# Mutating a minibinder against a DUF3052 protein

The target is a DUF3052 domain-containing protein from Croceimicrobium.

Target sequence: MDSALLKKMSYKGESPLLLANVPDTLLDTFKDWIEESVAQDHDSALNFAFIFVQKQEDLNQWIDKLCPLMEGDAPLWFAYPKKSSKRFKSEITRDSGWNHIGQYNMEPVRQIAIDEDWSALRFRKLEYIKKLTRRDSMRLSPKK

Starting binder: MKIKKVEEGIYELKVTFKNFEEDVVELYEDLDDIPVFTPEDDDKNILYIYFNEKDKDEVKELVKKYQ

In silico complex, binder last:
Amino acid sequence: MDSALLKKMSYKGESPLLLANVPDTLLDTFKDWIEESVAQDHDSALNFAFIFVQKQEDLNQWIDKLCPLMEGDAPLWFAYPKKSSKRFKSEITRDSGWNHIGQYNMEPVRQIAIDEDWSALRFRKLEYIKKLTRRDSMRLSPKK
Amino acid sequence: MKIKKVEEGIYELKVTFKNFEEDVVELYEDLDDIPVFTPEDDDKNILYIYFNEKDKDEVKELVKKYQ
């Protein structure tokens, strides 16, 4: 796996790791994580998660599944299609589609490019974010 | 380096890299302990950094390494 990408995603060898819905064009890129990943029906603590999503309902279902399982400050990543992608279309963008995760007191802290078609957002629990750095109007989680 | 206020108490710093992939990784490591939001525009070799006013001097100092 690409060392730069691992560092951008804050991957430090955490286990258990859950990886889901990797597009065919990225199977080689993520082959090590595909082999290491626990099954998608895993229902205990996770120390790293990375899920590709295109549809709002799929994203919301994964949010409901994963947020209760994320241990401590474990990295939680969702990949979504770039607006510029010619292959994939989605209503999910960097700034829209994420309201559902707010109920789990999580906020985005990093956005990276995976490739020409995919971006990814990392979420962290509020307790690990000393002070929010996005506009108040974009806050997903309750203030209290 | 271009810095602007985007909301009361919140600033945006725009960092353009010559060698985006290599340098952005190092900057991410430098920023690990500061509460930031860091979207990439890799088509233009730009990292945007959103941070609180209280961290302004520290963030500016860290970014100088990549100028």

All structures and binding changes here are computed predictions, not measurements.

## The binder's first helix and sheet

Q: Is predicted binding lower or higher after the binder mutations E21D+V36F?

A: Lower. E21, in helix 1, forms a salt bridge with target K8, while loop residue V36 grazes target V109. The mutant cannot be placed reliably, so its contacts offer no explanation. The starting binder remains the working design.

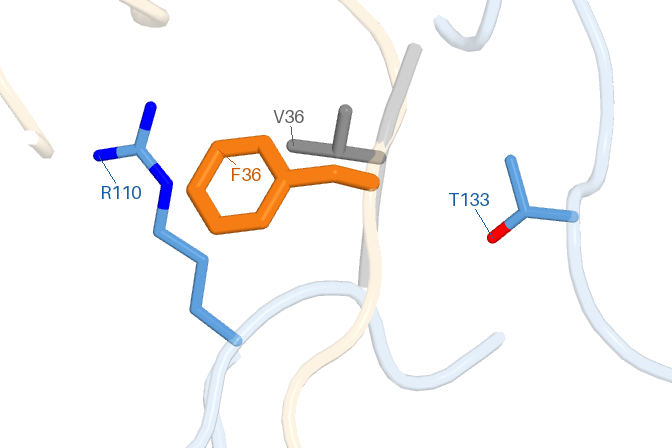
V36F near target R110 and T133, with the old side chain gray, the new one orange and target residues blue. Throughout, dashed lines are the polar contacts of just the one model drawn; a bond that most other predictions lack is treated as absent in the text.

Q: What is the predicted effect of V25T+F37W on binding?

A: Negative. V25, in helix 1, rests against target K7, and F37, in strand 3, nestles among target R94, P108, V109, R110 and L121. Tryptophan may fit that site poorly, but the mutant's position is uncertain and V25T could also contribute.

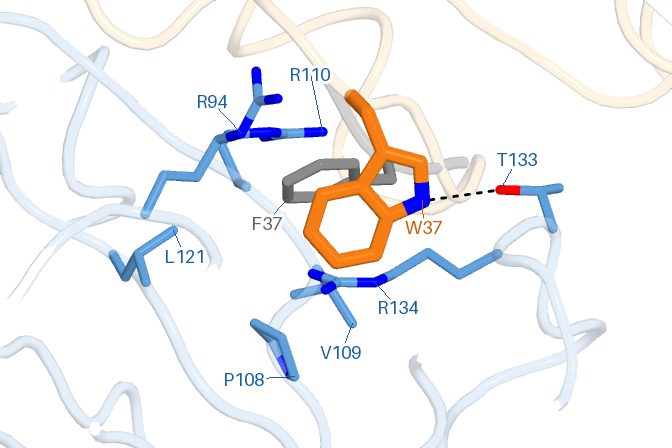
F37W among target R94, P108, V109 and L121.

Q: Predict the outcome of F51R on complex formation.

A: Complex formation is predicted to be disfavoured. F51, in strand 4, has no consistent target contact, and the mutant yields no dependable complex. Perhaps the ring supports the binder's own fold in a way charged arginine cannot.

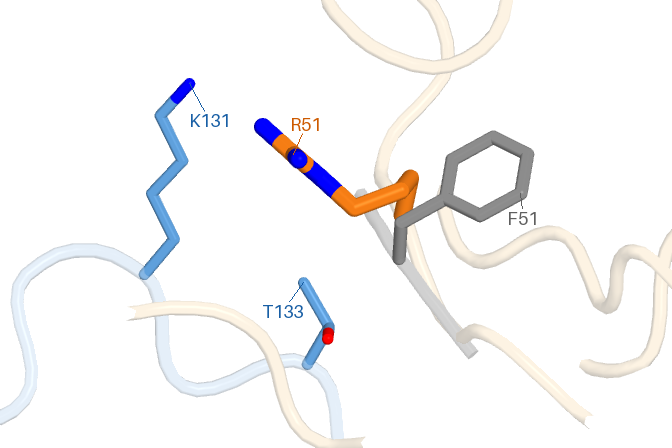
F51R with target K131 and T133.

Q: Does E7L+F37H enhance predicted binding?

A: No, it reduces it. E7, in strand 1, has no regular partner on the target, so suspicion falls on replacing the well-packed F37 with a smaller, more polar ring. With paired mutations and no trustworthy placement, that remains an inference.

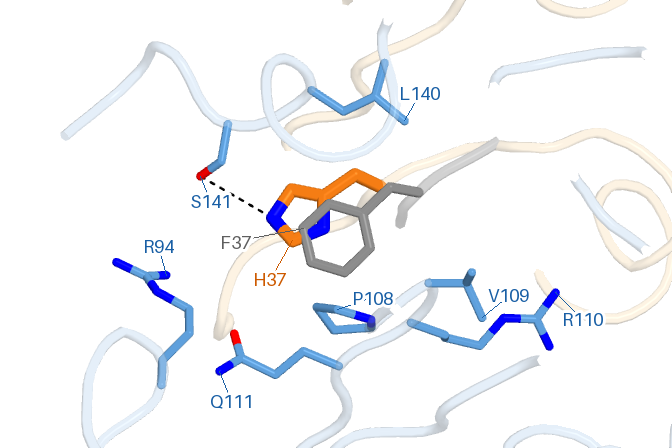
F37H beside target R94, P108, V109 and R110.

## Strand 3 and its surroundings

Q: Does P35F+D42L weaken predicted binding?

A: Yes, it does. Both lie in loops, P35 brushing target K130 and K131, and D42 brushing target K82. Losing proline's rigidity or aspartate's charge might matter, but the mutant complex is too uncertain to tell.

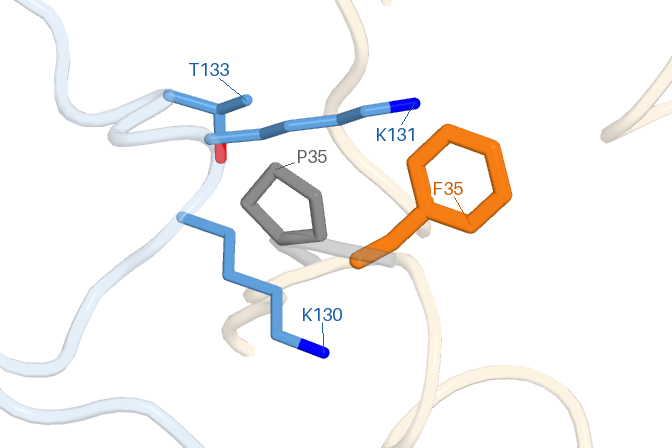
P35F near target K130, K131 and T133.

Q: How is predicted binding affected by I10Y+P39G?

A: Positively, by a large margin, and this becomes the working design. In strand 2, Y10 lies against target R135, whereas I10 has no lasting contact. In strand 3, P39's packing against target Q111 gives way to G39's light touch on target R94 and Q111.

Binder E40 also gains a backbone hydrogen bond to target Q111, binder E7 a salt bridge to target R135, and binder N52 contact with target T133. Removing proline may let strand 3 pair more comfortably with the target's strand, though this round cannot separate the mutations.

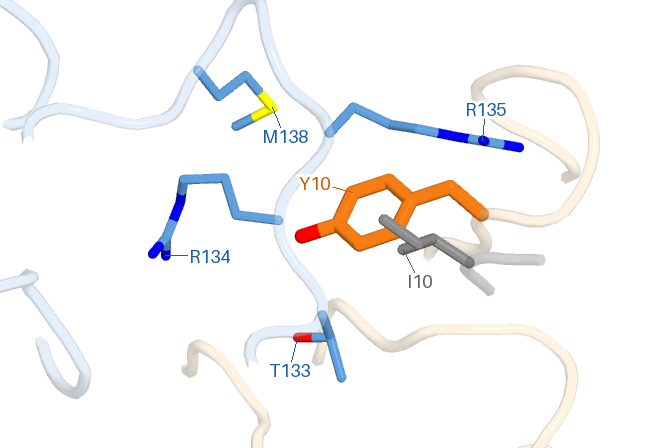
I10Y beside target T133, R134 and R135.

Q: Is predicted binding lower or higher after D32N+Y50L?

A: Much lower. D32, in helix 1, holds target R124 through a salt bridge and a backbone hydrogen bond, while neutral N32 hardly reaches it. Position 50, in strand 4, swaps a faint contact with target R94 for one with T133. The lost charge is a plausible cause, but Y50L may share the blame.

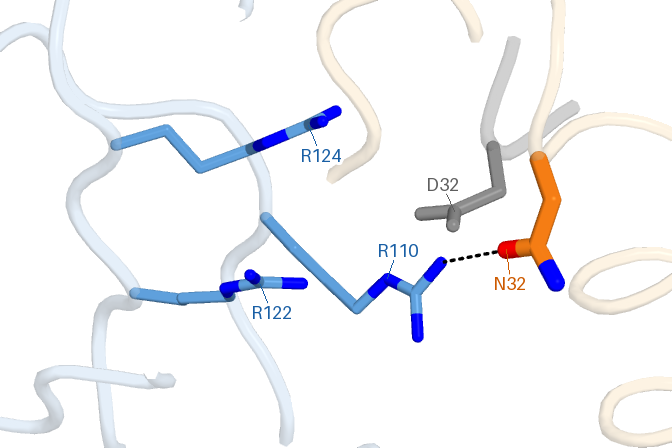
D32N near target R110, R122 and R124.

Q: What does P35M do to predicted binding?

A: Negative. This loop position shifts its packing from target K131 to I129, and a new salt bridge from binder D32 to target R110 does not compensate. Proline may help shape the approach to strand 3.

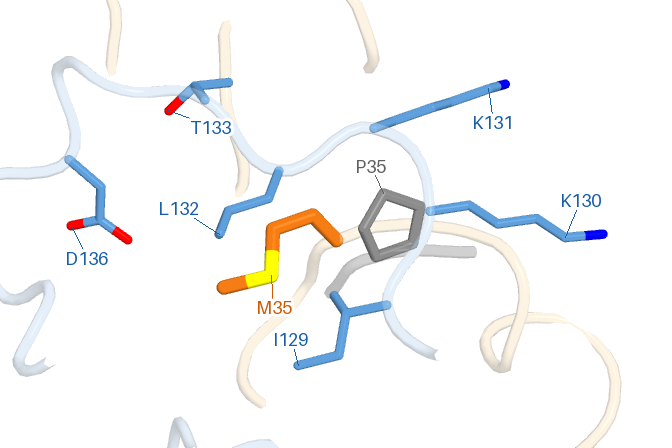
P35M beside target I129, K130 and K131.

Q: Predict the outcome of Y10T+F37L on complex formation.

A: It is expected to be strongly disfavoured. T10 loses tyrosine's packing against target R135 and only skims nearby residues. L37 keeps target P108 and V109 and adds M138, but loses R94, R110 and L121. Leucine probably fills this site less fully, although neither mutation is tested alone.

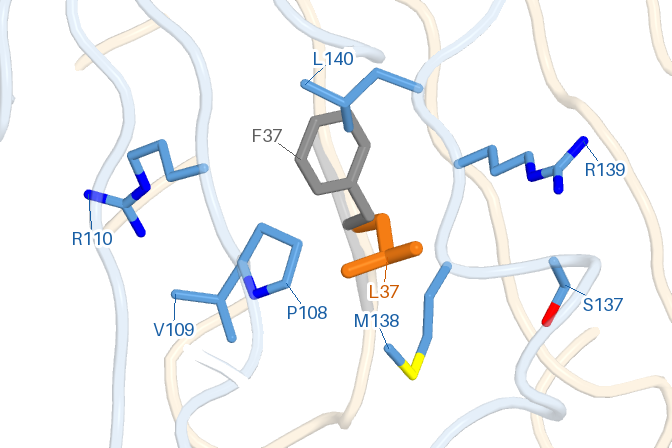
F37L among target P108, V109 and M138.

## The helices and strand 4

Q: Does E21D+K54E enhance predicted binding?

A: Yes, it does, and both mutations join the working design. By now E21 has no stable target contact, and the shorter D21 restores the salt bridge to target K8. In helix 2, K54 only grazes the like-charged target K131, whereas E54 forms a salt bridge with it. Either pairing could explain the gain, which comes despite binder E7 losing its bridge to target R135.

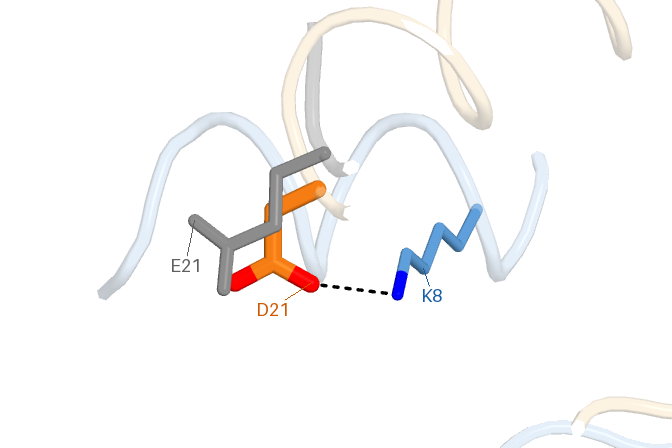
E21D with target K8.

Q: Does N52S weaken predicted binding?

A: Yes. N52, in strand 4, leans on target K131 and hydrogen-bonds to the backbone of target L132. Serine, apparently too short to do the same, makes just a glancing contact with target R135.

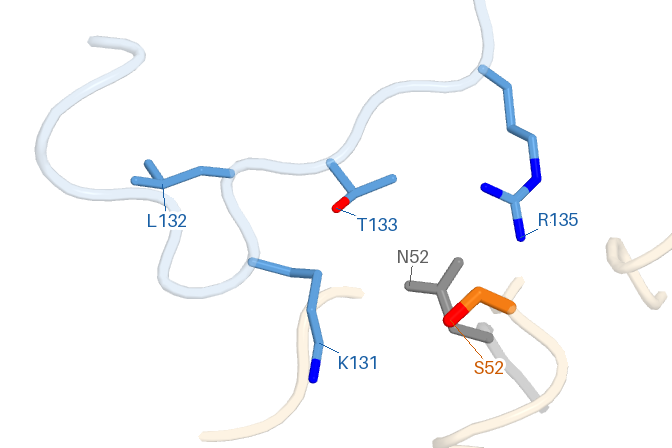
N52S near target K131, L132 and R135.

Q: How is predicted binding affected by Y50H+F51N?

A: Very negatively. Both original rings lightly touch target T133, Y50 also reaches target R94, and neither replacement keeps a steady contact. Such small losses hardly explain the drop. These strand 4 aromatics may instead brace the binder, consistent with binder V25 losing its packing against target K8.

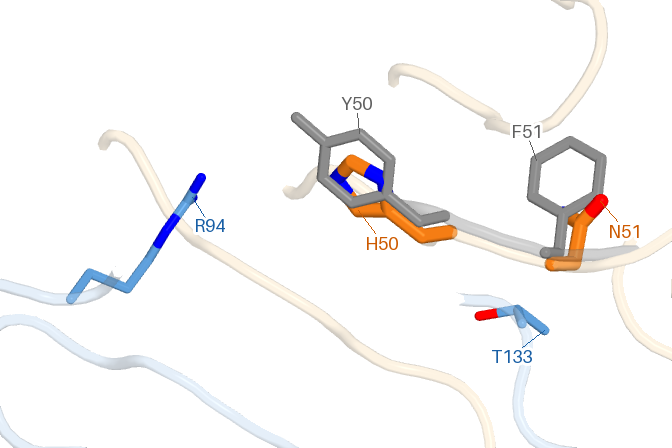
Y50H+F51N with target R94 and T133.

## The strand pairing and its flanks

Q: Is predicted binding lower or higher after F37V+G39D?

A: Far lower. F37 now contacts target R94, P108, V109, L121 and R134, with a backbone hydrogen bond to T133. Valine retains only target V109. D39 gains a salt bridge with target R94, so either the lost packing outweighs it or aspartate itself suits this strand poorly.

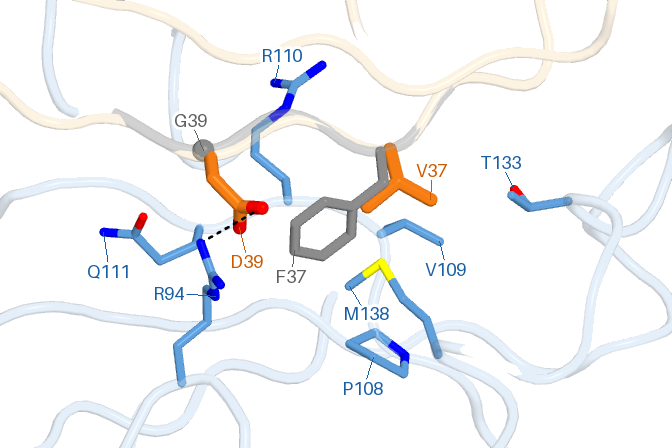
F37V+G39D among target R94, P108, V109 and Q111.

Q: What is the predicted effect of E40N on binding?

A: Negative, and strongly so. E40, in strand 3, forms a salt bridge with target K8, pairs backbones with Q111, packs against I112 and hydrogen-bonds to the backbone of A113. Asparagine keeps only a backbone hydrogen bond to target Q111, suggesting that glutamate's charge and reach both matter.

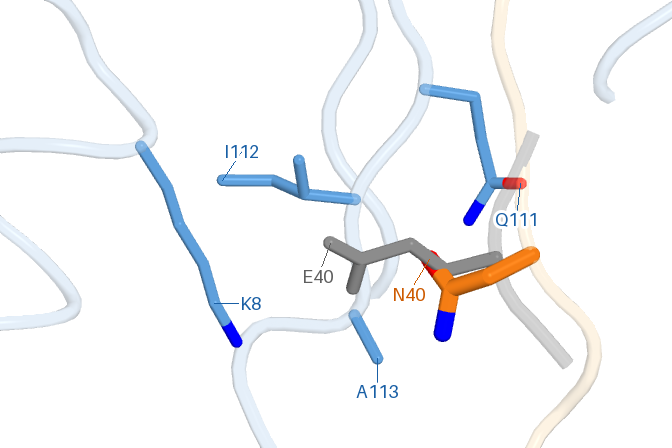
E40N beside target K8, Q111, I112 and A113.

Q: Predict the outcome of Y10I on complex formation.

A: Complex formation is predicted to be favoured, and the reversion enters the working design. I10 keeps tyrosine's packing against target T133 but gives up a hydrogen bond to that residue's backbone and contact with target R134. In exchange, binder V6 and E7 gain hydrogen bonds to target R135 and D136, respectively, perhaps because the smaller side chain lets strand 1 approach. This also points to P39G as the likely source of the I10Y+P39G gain.

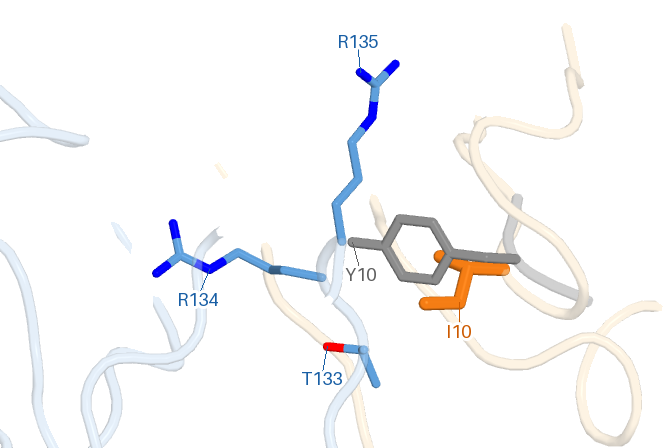
Y10I near target T133, R134 and R135.

Q: Does V25W+Y50W enhance predicted binding?

A: No, it is essentially unaltered, so the working design stands. W25 meets target A4, K7 and K8 just as valine does, and W50 stays marginal, brushing target R94 as well as T133. The extra bulk appears to add little.

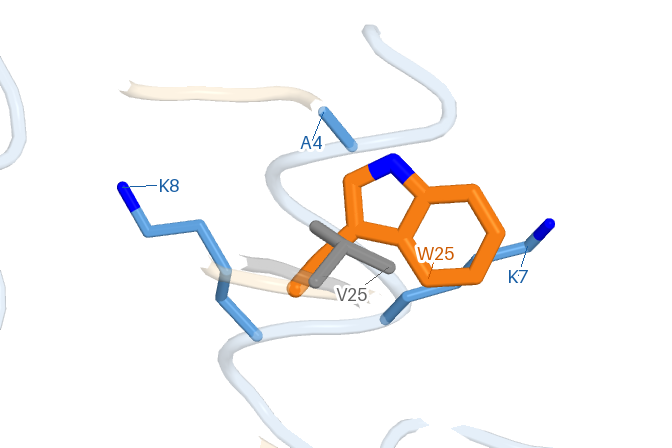
V25W beside target A4, K7 and K8.

Q: Does T38Y weaken predicted binding?

A: Yes, it does. T38, in strand 3, pairs its backbone with target V109 and Q111. Tyrosine packs against and hydrogen-bonds to target R110, but the V109 pairing disappears, as does binder Y28's packing on R110. The new contacts seem to come at the expense of more useful ones.

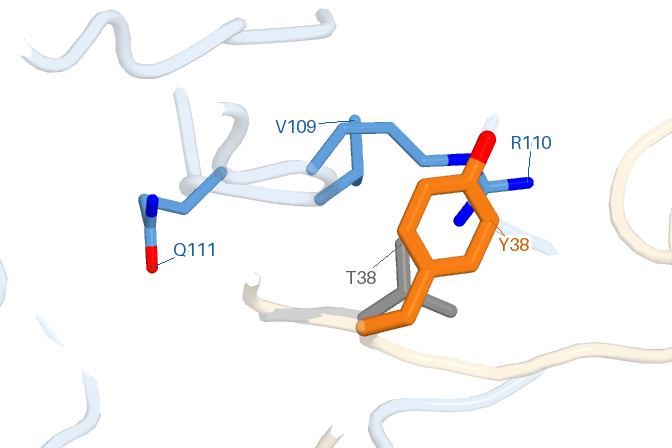
T38Y with target V109, R110 and Q111.

## The whole interface

The best design carries E21D+P39G+K54E. It has a confidently modelled interface and is predicted to bind far better than the start.

Final binder: MKIKKVEEGIYELKVTFKNFDEDVVELYEDLDDIPVFTGEDDDKNILYIYFNEEDKDEVKELVKKYQ

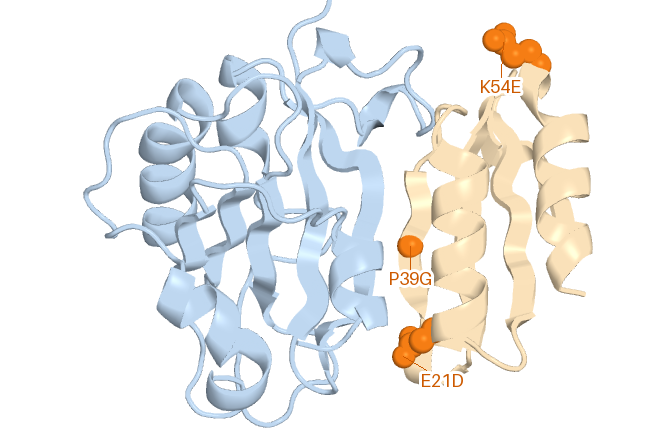
The final complex, with the target pale blue, the binder pale orange and side chains that differ from the start as orange spheres.

The predictions favour a binder strand paired with target V109 to Q111. It carries phenylalanine at 37 for packing, threonine at 38 with its backbone bonds intact, probably glycine at 39, and glutamate at 40 to reach target K8 and A113.

Around that strand, they favour acidic binder residues facing the target's basic ones: D21 toward K8, E54 toward K131, and probably D32 and D42 near R124 and K82. The target loop from K131 to R135 is best served by binder P35, N52 and isoleucine rather than tyrosine at 10. Valine appears sufficient at binder position 25.

They argue against a short, neutral side chain at binder position 40 or a bulky ring at 38. Every variant replacing binder F37 or F51 also fares worse, although most of that evidence comes from paired mutations.